User: A lone tryptophan sits in a loop at the binding site of this target, a nucleotidyltransferase family protein from Pseudomonadota. How does a 77-residue minibinder meet the surface around it?

Target: MFASTEELRAAILATEPALFVSRCIIEPIPYAFAGDAELWIDWKTRLAAHLEVDPYEIVLAGSGALGYSLNPHKGFSSFHSDSDIDVCVISLYHFEAAWRYLRQTRSSWLSLPAKTRRSLDFHRKNYVFSGTIATDLILPLLPFGKRWQEGLDDMSVQPPTRGREVKLRIYRDYDALRAYQAEGVKSLRTELLHIAEAEEEIPLQE

Starting binder: SLYKPGMTKFERKRVLKWHVAGLFQAFLAQKKAEGHGGLTEEHVKKFMDDNNFTDDARHIFTLLFRYFMFGVDPSDQ

Predicted starting complex, target first:
């Protein structure tokens, strides 16, 4: 994994975003598991049984995966004792169940003001259109929400995630997972490149 | 009360989230019955005031409202 934030930053700048996601997020044993493949396999097998998915449909993202946060508001902070465990779950079945719920529940609000309609379009871009749904706040509203929450609570008392909140985001397929994670990397890469260009254009102070 | 002795920090967070989600469903049902054509943050504030929400409950309810109505991803806040 990365030894420093400087090494991470260099890898983001040097690597095409989708390839960075494959090499650094999807394929490796997550940082939180300290290279222990058996622990990782057992952990995701246990979670998969709770969620009724295949263990190969579970991937970690965020600082638990990389050892560092890619959130610019966190300044590439290291994975630490209070860090959450961000789980990606690939499941077309659960994605469609959540999407149908959100669509059906929101259809009664389609006569909303133009500002609210623009927010609905934004909502489509952020989860339905992109093939991903964050569950952190809406899990209680979903038909599988109670079972899934019981599973997340169980994982919060299993090593190596003891004492940590385990959060889920649903993806319809691996292409959606890679695309969503790559957009985050691409946005950060663009921001890093703009900072570098601005530094080249800073007038000499005399 | 909502919390029991011996609850961990994240058990309390989970219990609160589930309680607030129930209140959010009641809010939507109430506003649908009242025939509102659009929901505003003023409607949200009034509902929370009328039901004596704690600061933690207000925070979660507001994030849930913004996510549900405006598509503001809670992980971006």
């Amino acid at each position: 994994m990365f030894a420093s934030t400087e090494e991470l930053r260099a890898a983001i700048l040097a690597t095409e975003p989708a390839l960075f996601v494959s090499r650094c997020i999807i394929e490796p044993i997550p940082y939180a598991f300290a290279g222990d493949a058996e622990l990782w396999i057992d952990w995701k097998t246990r979670l998969a049984a709770h969620l009724e998915v295949d263990p190969y449909e579970i991937v970690l993202a965020g600082s638990g995966a990389l050892g560092y946060s890619l959130n610019p508001h966190k300044g590439f902070s290291s994975f630490h004792s209070d860090s959450d465990i961000d789980v990606c779950v690939i499941s077309l079945y659960h994605f469609e169940a959540a999407w149908r719920y959100l669509r059906q529940t929101r259809s009664s609000w389609l006569s909303l003001p133009a500002k609210t309609r623009r927010s609905l379009d934004f909502h489509r871009k952020n989860y339905v259109f992109s093939g991903t749904i964050a569950t952190d706040l809406i899990l209680p509203l979903l038909p599988f929400g109670k079972r899934w929450q019981e599973g997340l609570d169980d994982m919060s008392v299993q090593p190596p995630t003891r004492g940590r909140e385990v959060k889920l985001r649903i993806y319809r397929d691996y292409d959606a997972l890679r695309a969503y994670q790559a957009e985050g990397v691409k946005s950060l890469r663009t921001e890093l490149l703009h900072i570098a260009e601005a530094e080249e254009e800073i007038p000499l102070q005399e | 009360s909502l919390y029991k002795p011996g609850m961990t920090k994240f058990e309390r967070k989970r219990v609160l989230k589930w309680h607030v989600a129930g209140l959010f469903q009641a809010f939507l049902a109430q506003k649908k019955a009242e025939g509102h054509g659009g929901l505003t943050e003023e409607h949200v504030k009034k509902f929370m005031d009328d039901n004596n929400f704690t600061d933690d409950a207000r925070h979660i309810f507001t994030l849930l409202f913004r996510y549900f109505m405006f598509g503001v991803d809670p992980s971006d806040q």

Reply: Every structure and binding effect here is computed, not measured. Binder L28 and L39 rest against that tryptophan, target W109. From the binder's first helix, W18, A21 and Q25 cover the area around target P140 and L141, while K13, R14 and K17 pair with acidic target residues. The third helix lies across target L137 and I138.

User: Should V72Y be considered a downgrade from the starting design, our first incumbent?

Reply: No, it is predicted to be a lateral move. Neither valine nor tyrosine at this binder loop position holds a lasting contact with the target. New contacts elsewhere, including a hydrogen bond from binder D76 to target Y180, bring no net gain, so V72 stays.

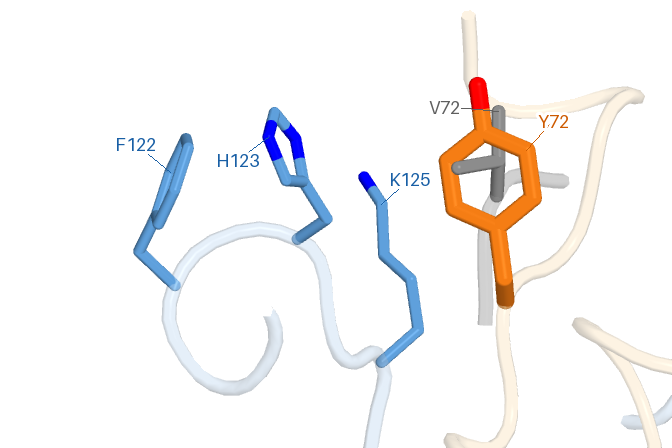
V72Y near target F122, H123 and K125, with the old side chain gray, the new one orange and target residues blue. Dashes in these pictures mark polar contacts in a single prediction; the text counts only contacts that most of the models share.

User: How does L64D affect the thermodynamic favourability of binding?

Reply: It is predicted to go down. Binder L64, in the third helix, sits against target L137, and with aspartate the binder cannot be placed reliably. Burying a charge against a hydrophobic patch is probably too costly. Leucine stays.

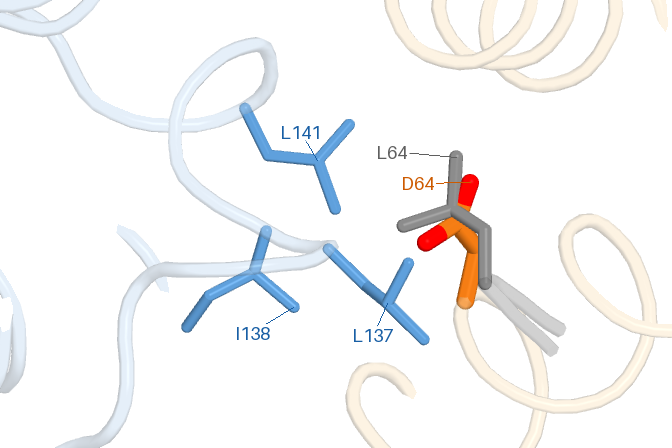
L64D beside target L137, I138 and L141.

User: Which binds more tightly, the K32S variant or the incumbent?

Reply: Neither; they look equivalent in the models. Binder K32, in the first helix, only grazes target S108 and W109, while serine settles against W109. The long, charged side chain seems to matter little here, and the mutation is not kept.

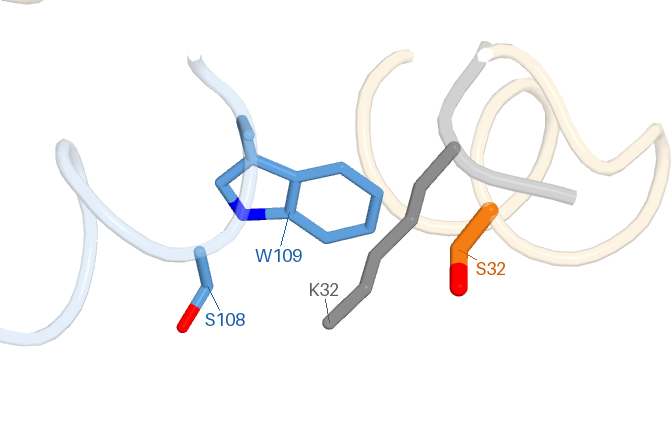
K32S beside target S108 and W109.

User: How would you rate D73W as a change to binding?

Reply: Most likely neutral, by prediction. Binder D73, in a loop, forms a salt bridge with target R169. Tryptophan instead leans on target A134, and the backbone of binder G37 gains a hydrogen bond to target S111. The gains may simply offset the loss. D73 remains.

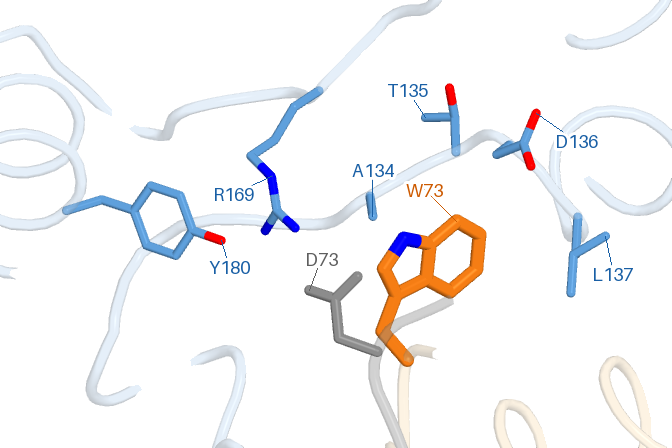
D73W with target residues including A134, R169 and Y180.

User: Is the F10I variant a stronger or weaker binder than the incumbent?

Reply: Stronger, as modelled. In the first helix, binder F10 touches target S156 and G163, whereas isoleucine lies along the target loop at G163, R164 and E165. The smaller, branched side chain seems to follow that loop better than a flat ring. This variant becomes the incumbent.

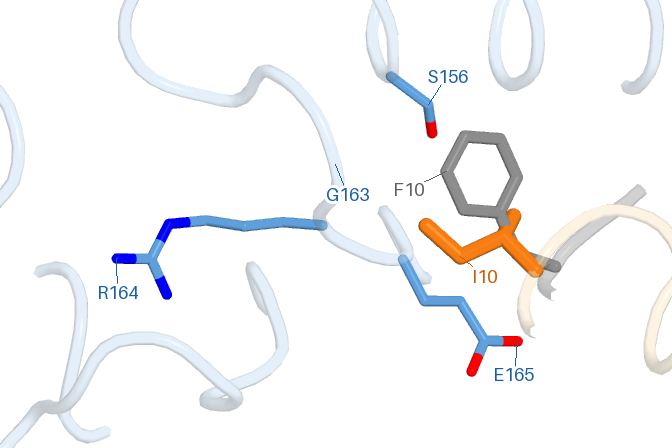
F10I with target S156, G163, R164 and E165.

User: Would a variant adding F68I outcompete that incumbent?

Reply: Yes, plausibly, and by a large predicted margin. Binder F68, in the third helix, contacts target L102, T105 and L141. Isoleucine contacts target T105 and I138 and keeps the backbone hydrogen bond to R106, while binder Y67 gains packing against target A134. A compact aliphatic group may let the helix seat better. F68I is carried forward.

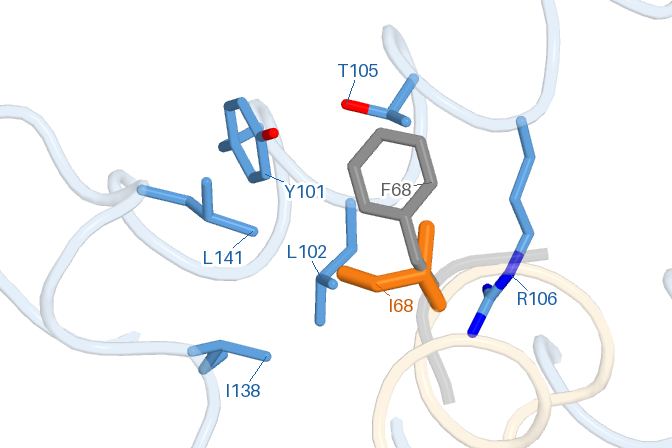
F68I among target L102, T105, R106, I138 and L141.

User: Does K17Y count as a downgrade?

Reply: Yes, the predicted drop is large. Binder K17, in the first helix, forms salt bridges with target D136 and E165 and touches L137. Tyrosine still lies against D136 and L137 but cannot pair with either charge, which probably explains the loss. Lysine is retained.

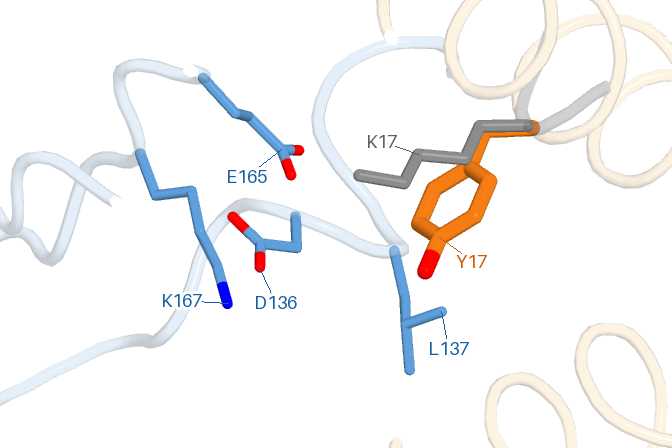
K17Y with target D136, L137, E165 and K167.

User: What does F70S do to the favourability of binding?

Reply: The computed favourability is essentially unaffected. Binder F70, in the third helix, rests on target L120, while serine only brushes target R106 and H123. The ring's contact appears dispensable, but with nothing gained the incumbent stands.

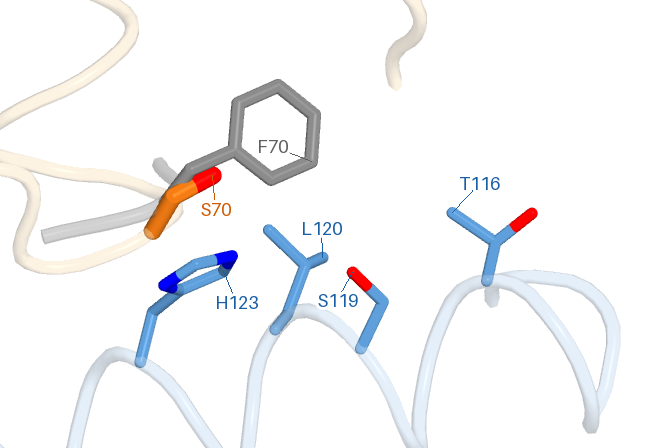
F70S near target T116, S119, L120 and H123.

User: Compare R14V with the incumbent: which holds the target more tightly?

Reply: They are predicted to be equivalent. Binder R14, in the first helix, touches target Q149 and forms a salt bridge with D153; valine keeps only the Q149 contact. That bridge may be worth little, as is common when water competes for the charges. R14 stays.

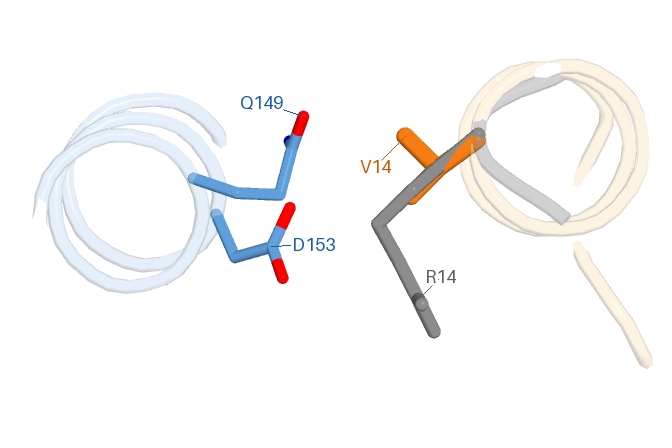
R14V beside target Q149 and D153.

User: Rate I60M for its effect on binding.

Reply: Most likely beneficial, the predictions say. Binder I60, in the third helix, hardly reaches target L137, while the longer, flexible methionine packs against it. That may account for the gain, though other contacts rearrange too: binder K13 gains a salt bridge to target D136, for example, and binder K17 loses its bridge to target E165. I60M joins the incumbent.

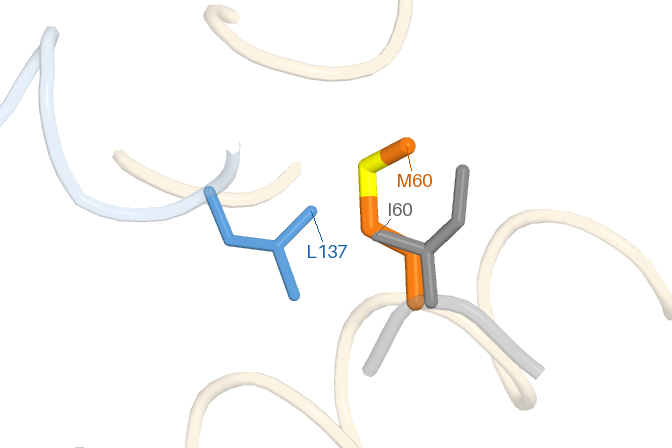
I60M beside target L137.

User: Does L64P make a stronger or weaker binder?

Reply: A far weaker one, by prediction. Binder L64 now contacts target L137, I138 and L141, whereas proline merely skims L137. Binder I68 also loses its backbone hydrogen bond to target R106. Lacking an amide hydrogen, proline probably distorts the third helix as well as removing packing. It is not kept.

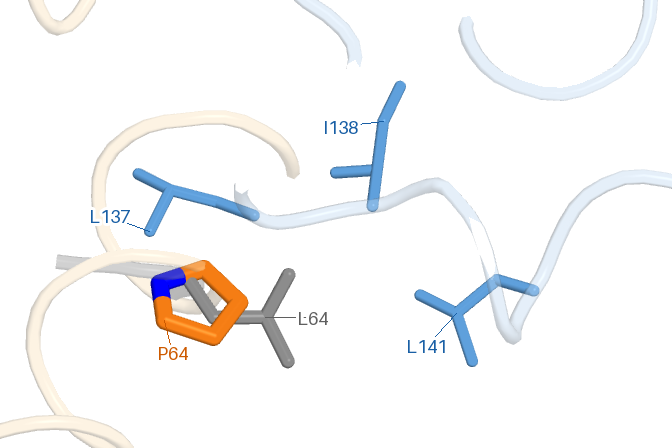
L64P with target L137, I138 and L141.

User: Would the M69E variant outcompete the incumbent?

Reply: No, it would be expected to lose. Binder M69, in the third helix, lies against target R106 and W109. Glutamate keeps the R106 contact and hydrogen bonds to target S107, but leaves the tryptophan. The new polar bonds apparently do not repay the lost nonpolar contact, so methionine stays.

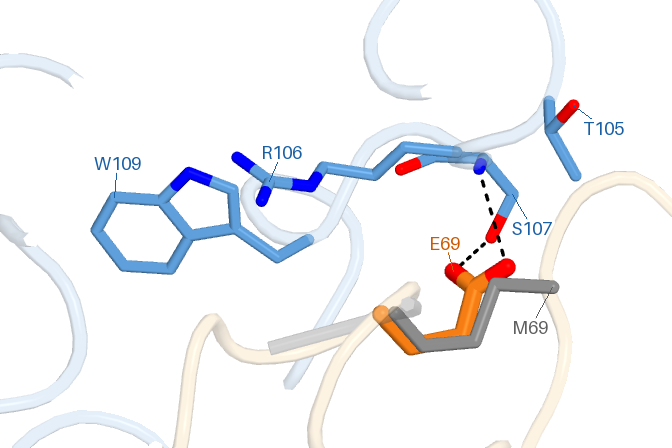
M69E with target T105, R106, S107 and W109.

User: Should L64I be considered a step down?

Reply: No, it is modelled as a sideways move. Isoleucine keeps target L137 but gives up I138 and L141, while binder F24 picks up target L141. A hydrophobic side chain that preserves the helix and covers L137 may be enough here. The incumbent keeps L64.

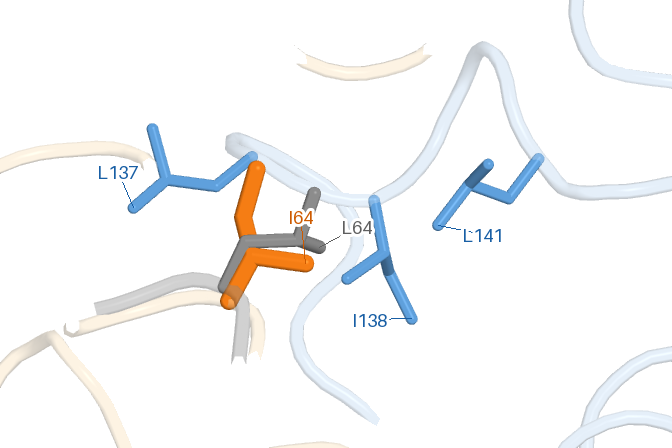
L64I with target L137, I138 and L141.

User: How is the favourability of binding affected by I68Y?

Reply: It falls in the predictions. Binder I68 now nestles against target L102, T105 and I138. Of these, tyrosine keeps only T105, adding a hydrogen bond to its backbone, and binder L64 loses target L141. As with phenylalanine, an aromatic ring seems to fit less well. I68 remains.

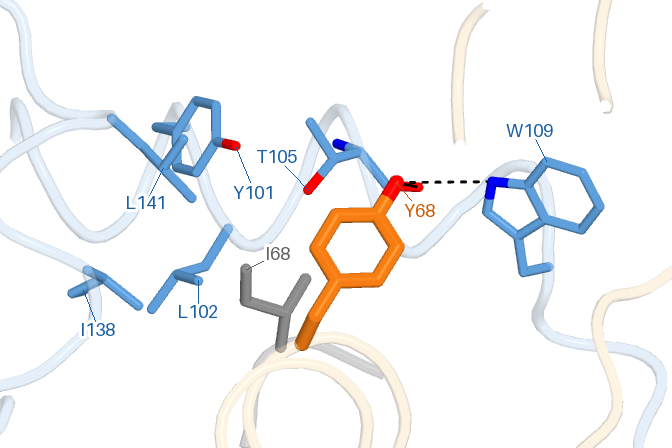
I68Y among target L102, T105, I138 and L141.

User: Between F70L and the incumbent, which binds more tightly?

Reply: Neither has a predicted edge. Binder F70 now touches target L110, L112 and L120, while leucine makes no persistent contact, and binder Y67 regains target Y127. Again the ring seems to add little. The incumbent is unchanged.

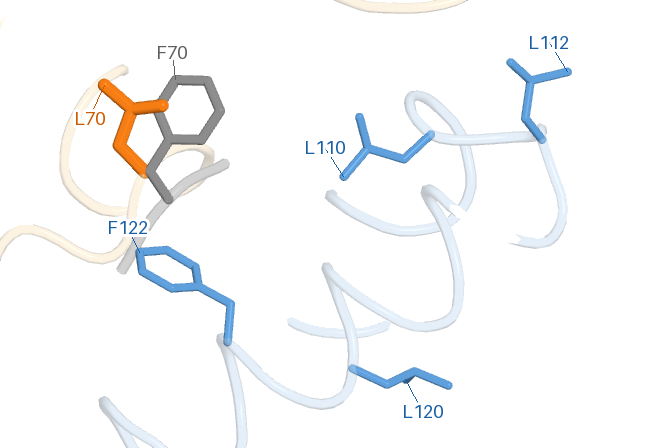
F70L near target L110, L112, L120 and F122.

User: How does F70E rate?

Reply: Most likely neutral, as computed. Glutamate gives up the same three target leucines and only grazes target R106 and F122. Tolerance even of a charge suggests that this side chain can turn toward solvent at little cost. F70 stays.

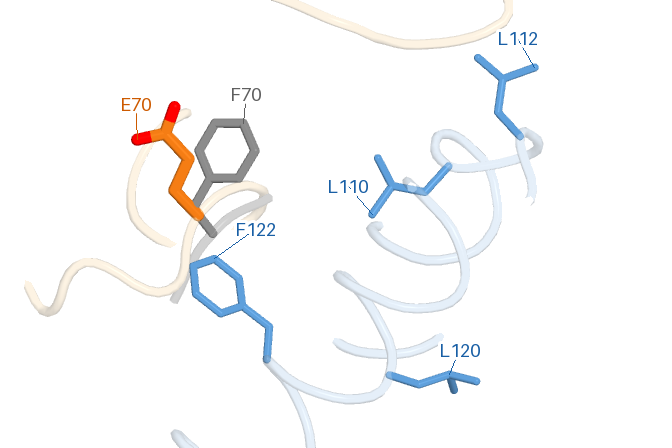
F70E near target L110, L112, L120 and F122.

User: Is the G71I variant stronger or weaker than the incumbent?

Reply: It is predicted to be weaker. Binder G71, in the loop after the third helix, lightly touches target H123, R124 and Y127. Isoleucine reaches target L102, but the binder shifts: its L63 loses target L137, and its I68 loses target T105 and the hydrogen bond to R106. Glycine's small size or backbone freedom is probably needed, and it is retained.

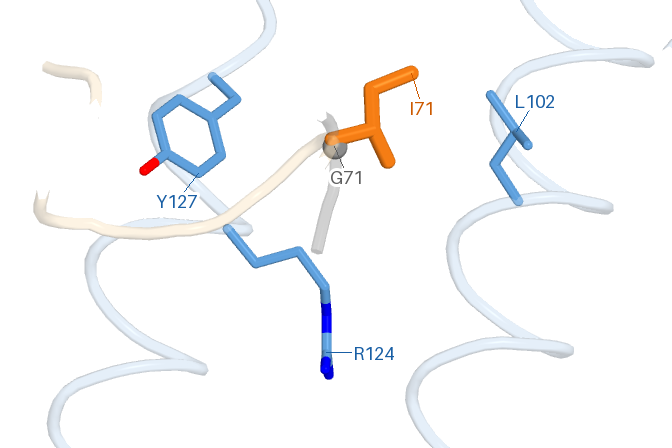
G71I with target L102, R124 and Y127.

User: Which design ranks best overall?

Reply: The variant carrying F10I+I60M+F68I, which is predicted to bind far better than the start and has a confidently modelled interface.

Its sequence: SLYKPGMTKIERKRVLKWHVAGLFQAFLAQKKAEGHGGLTEEHVKKFMDDNNFTDDARHMFTLLFRYIMFGVDPSDQ

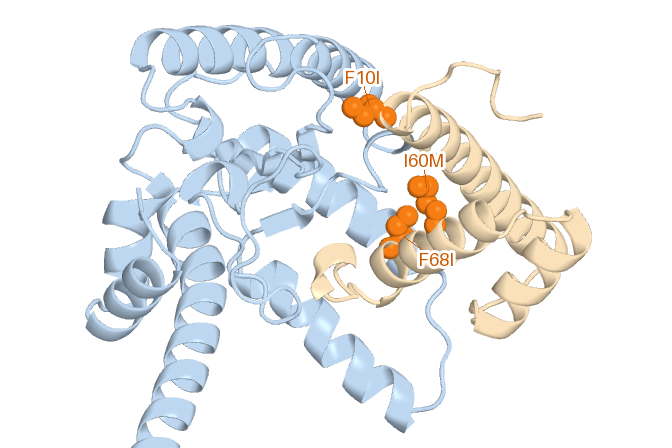
The whole final complex, with the target pale blue, the binder pale orange and the side chains of F10I+I60M+F68I as orange spheres.

User: What does this target want from a binder?

Reply: The predictions favor aliphatic side chains along the third helix, facing the hydrophobic patch of target L137, I138 and L141. That means methionine at binder position 60 to reach L137, leucine or isoleucine at 64, and isoleucine at 68, with its backbone bonded to target R106. Beside them, binder M69 covers target W109.

On the first helix, they favor isoleucine over phenylalanine at 10, against the target loop from G163 to E165, and lysine at 17, by target D136. Binder W18 and Y67 also sit in the interface, but no variant tests them. Positions 14, 32, 70, 72 and 73 tolerate the mutations tried without gaining from them.

The predictions argue against aspartate or proline at 64, aromatic rings at 68, glutamate at 69, loss of the positive charge at 17, and a bulky replacement for glycine at 71.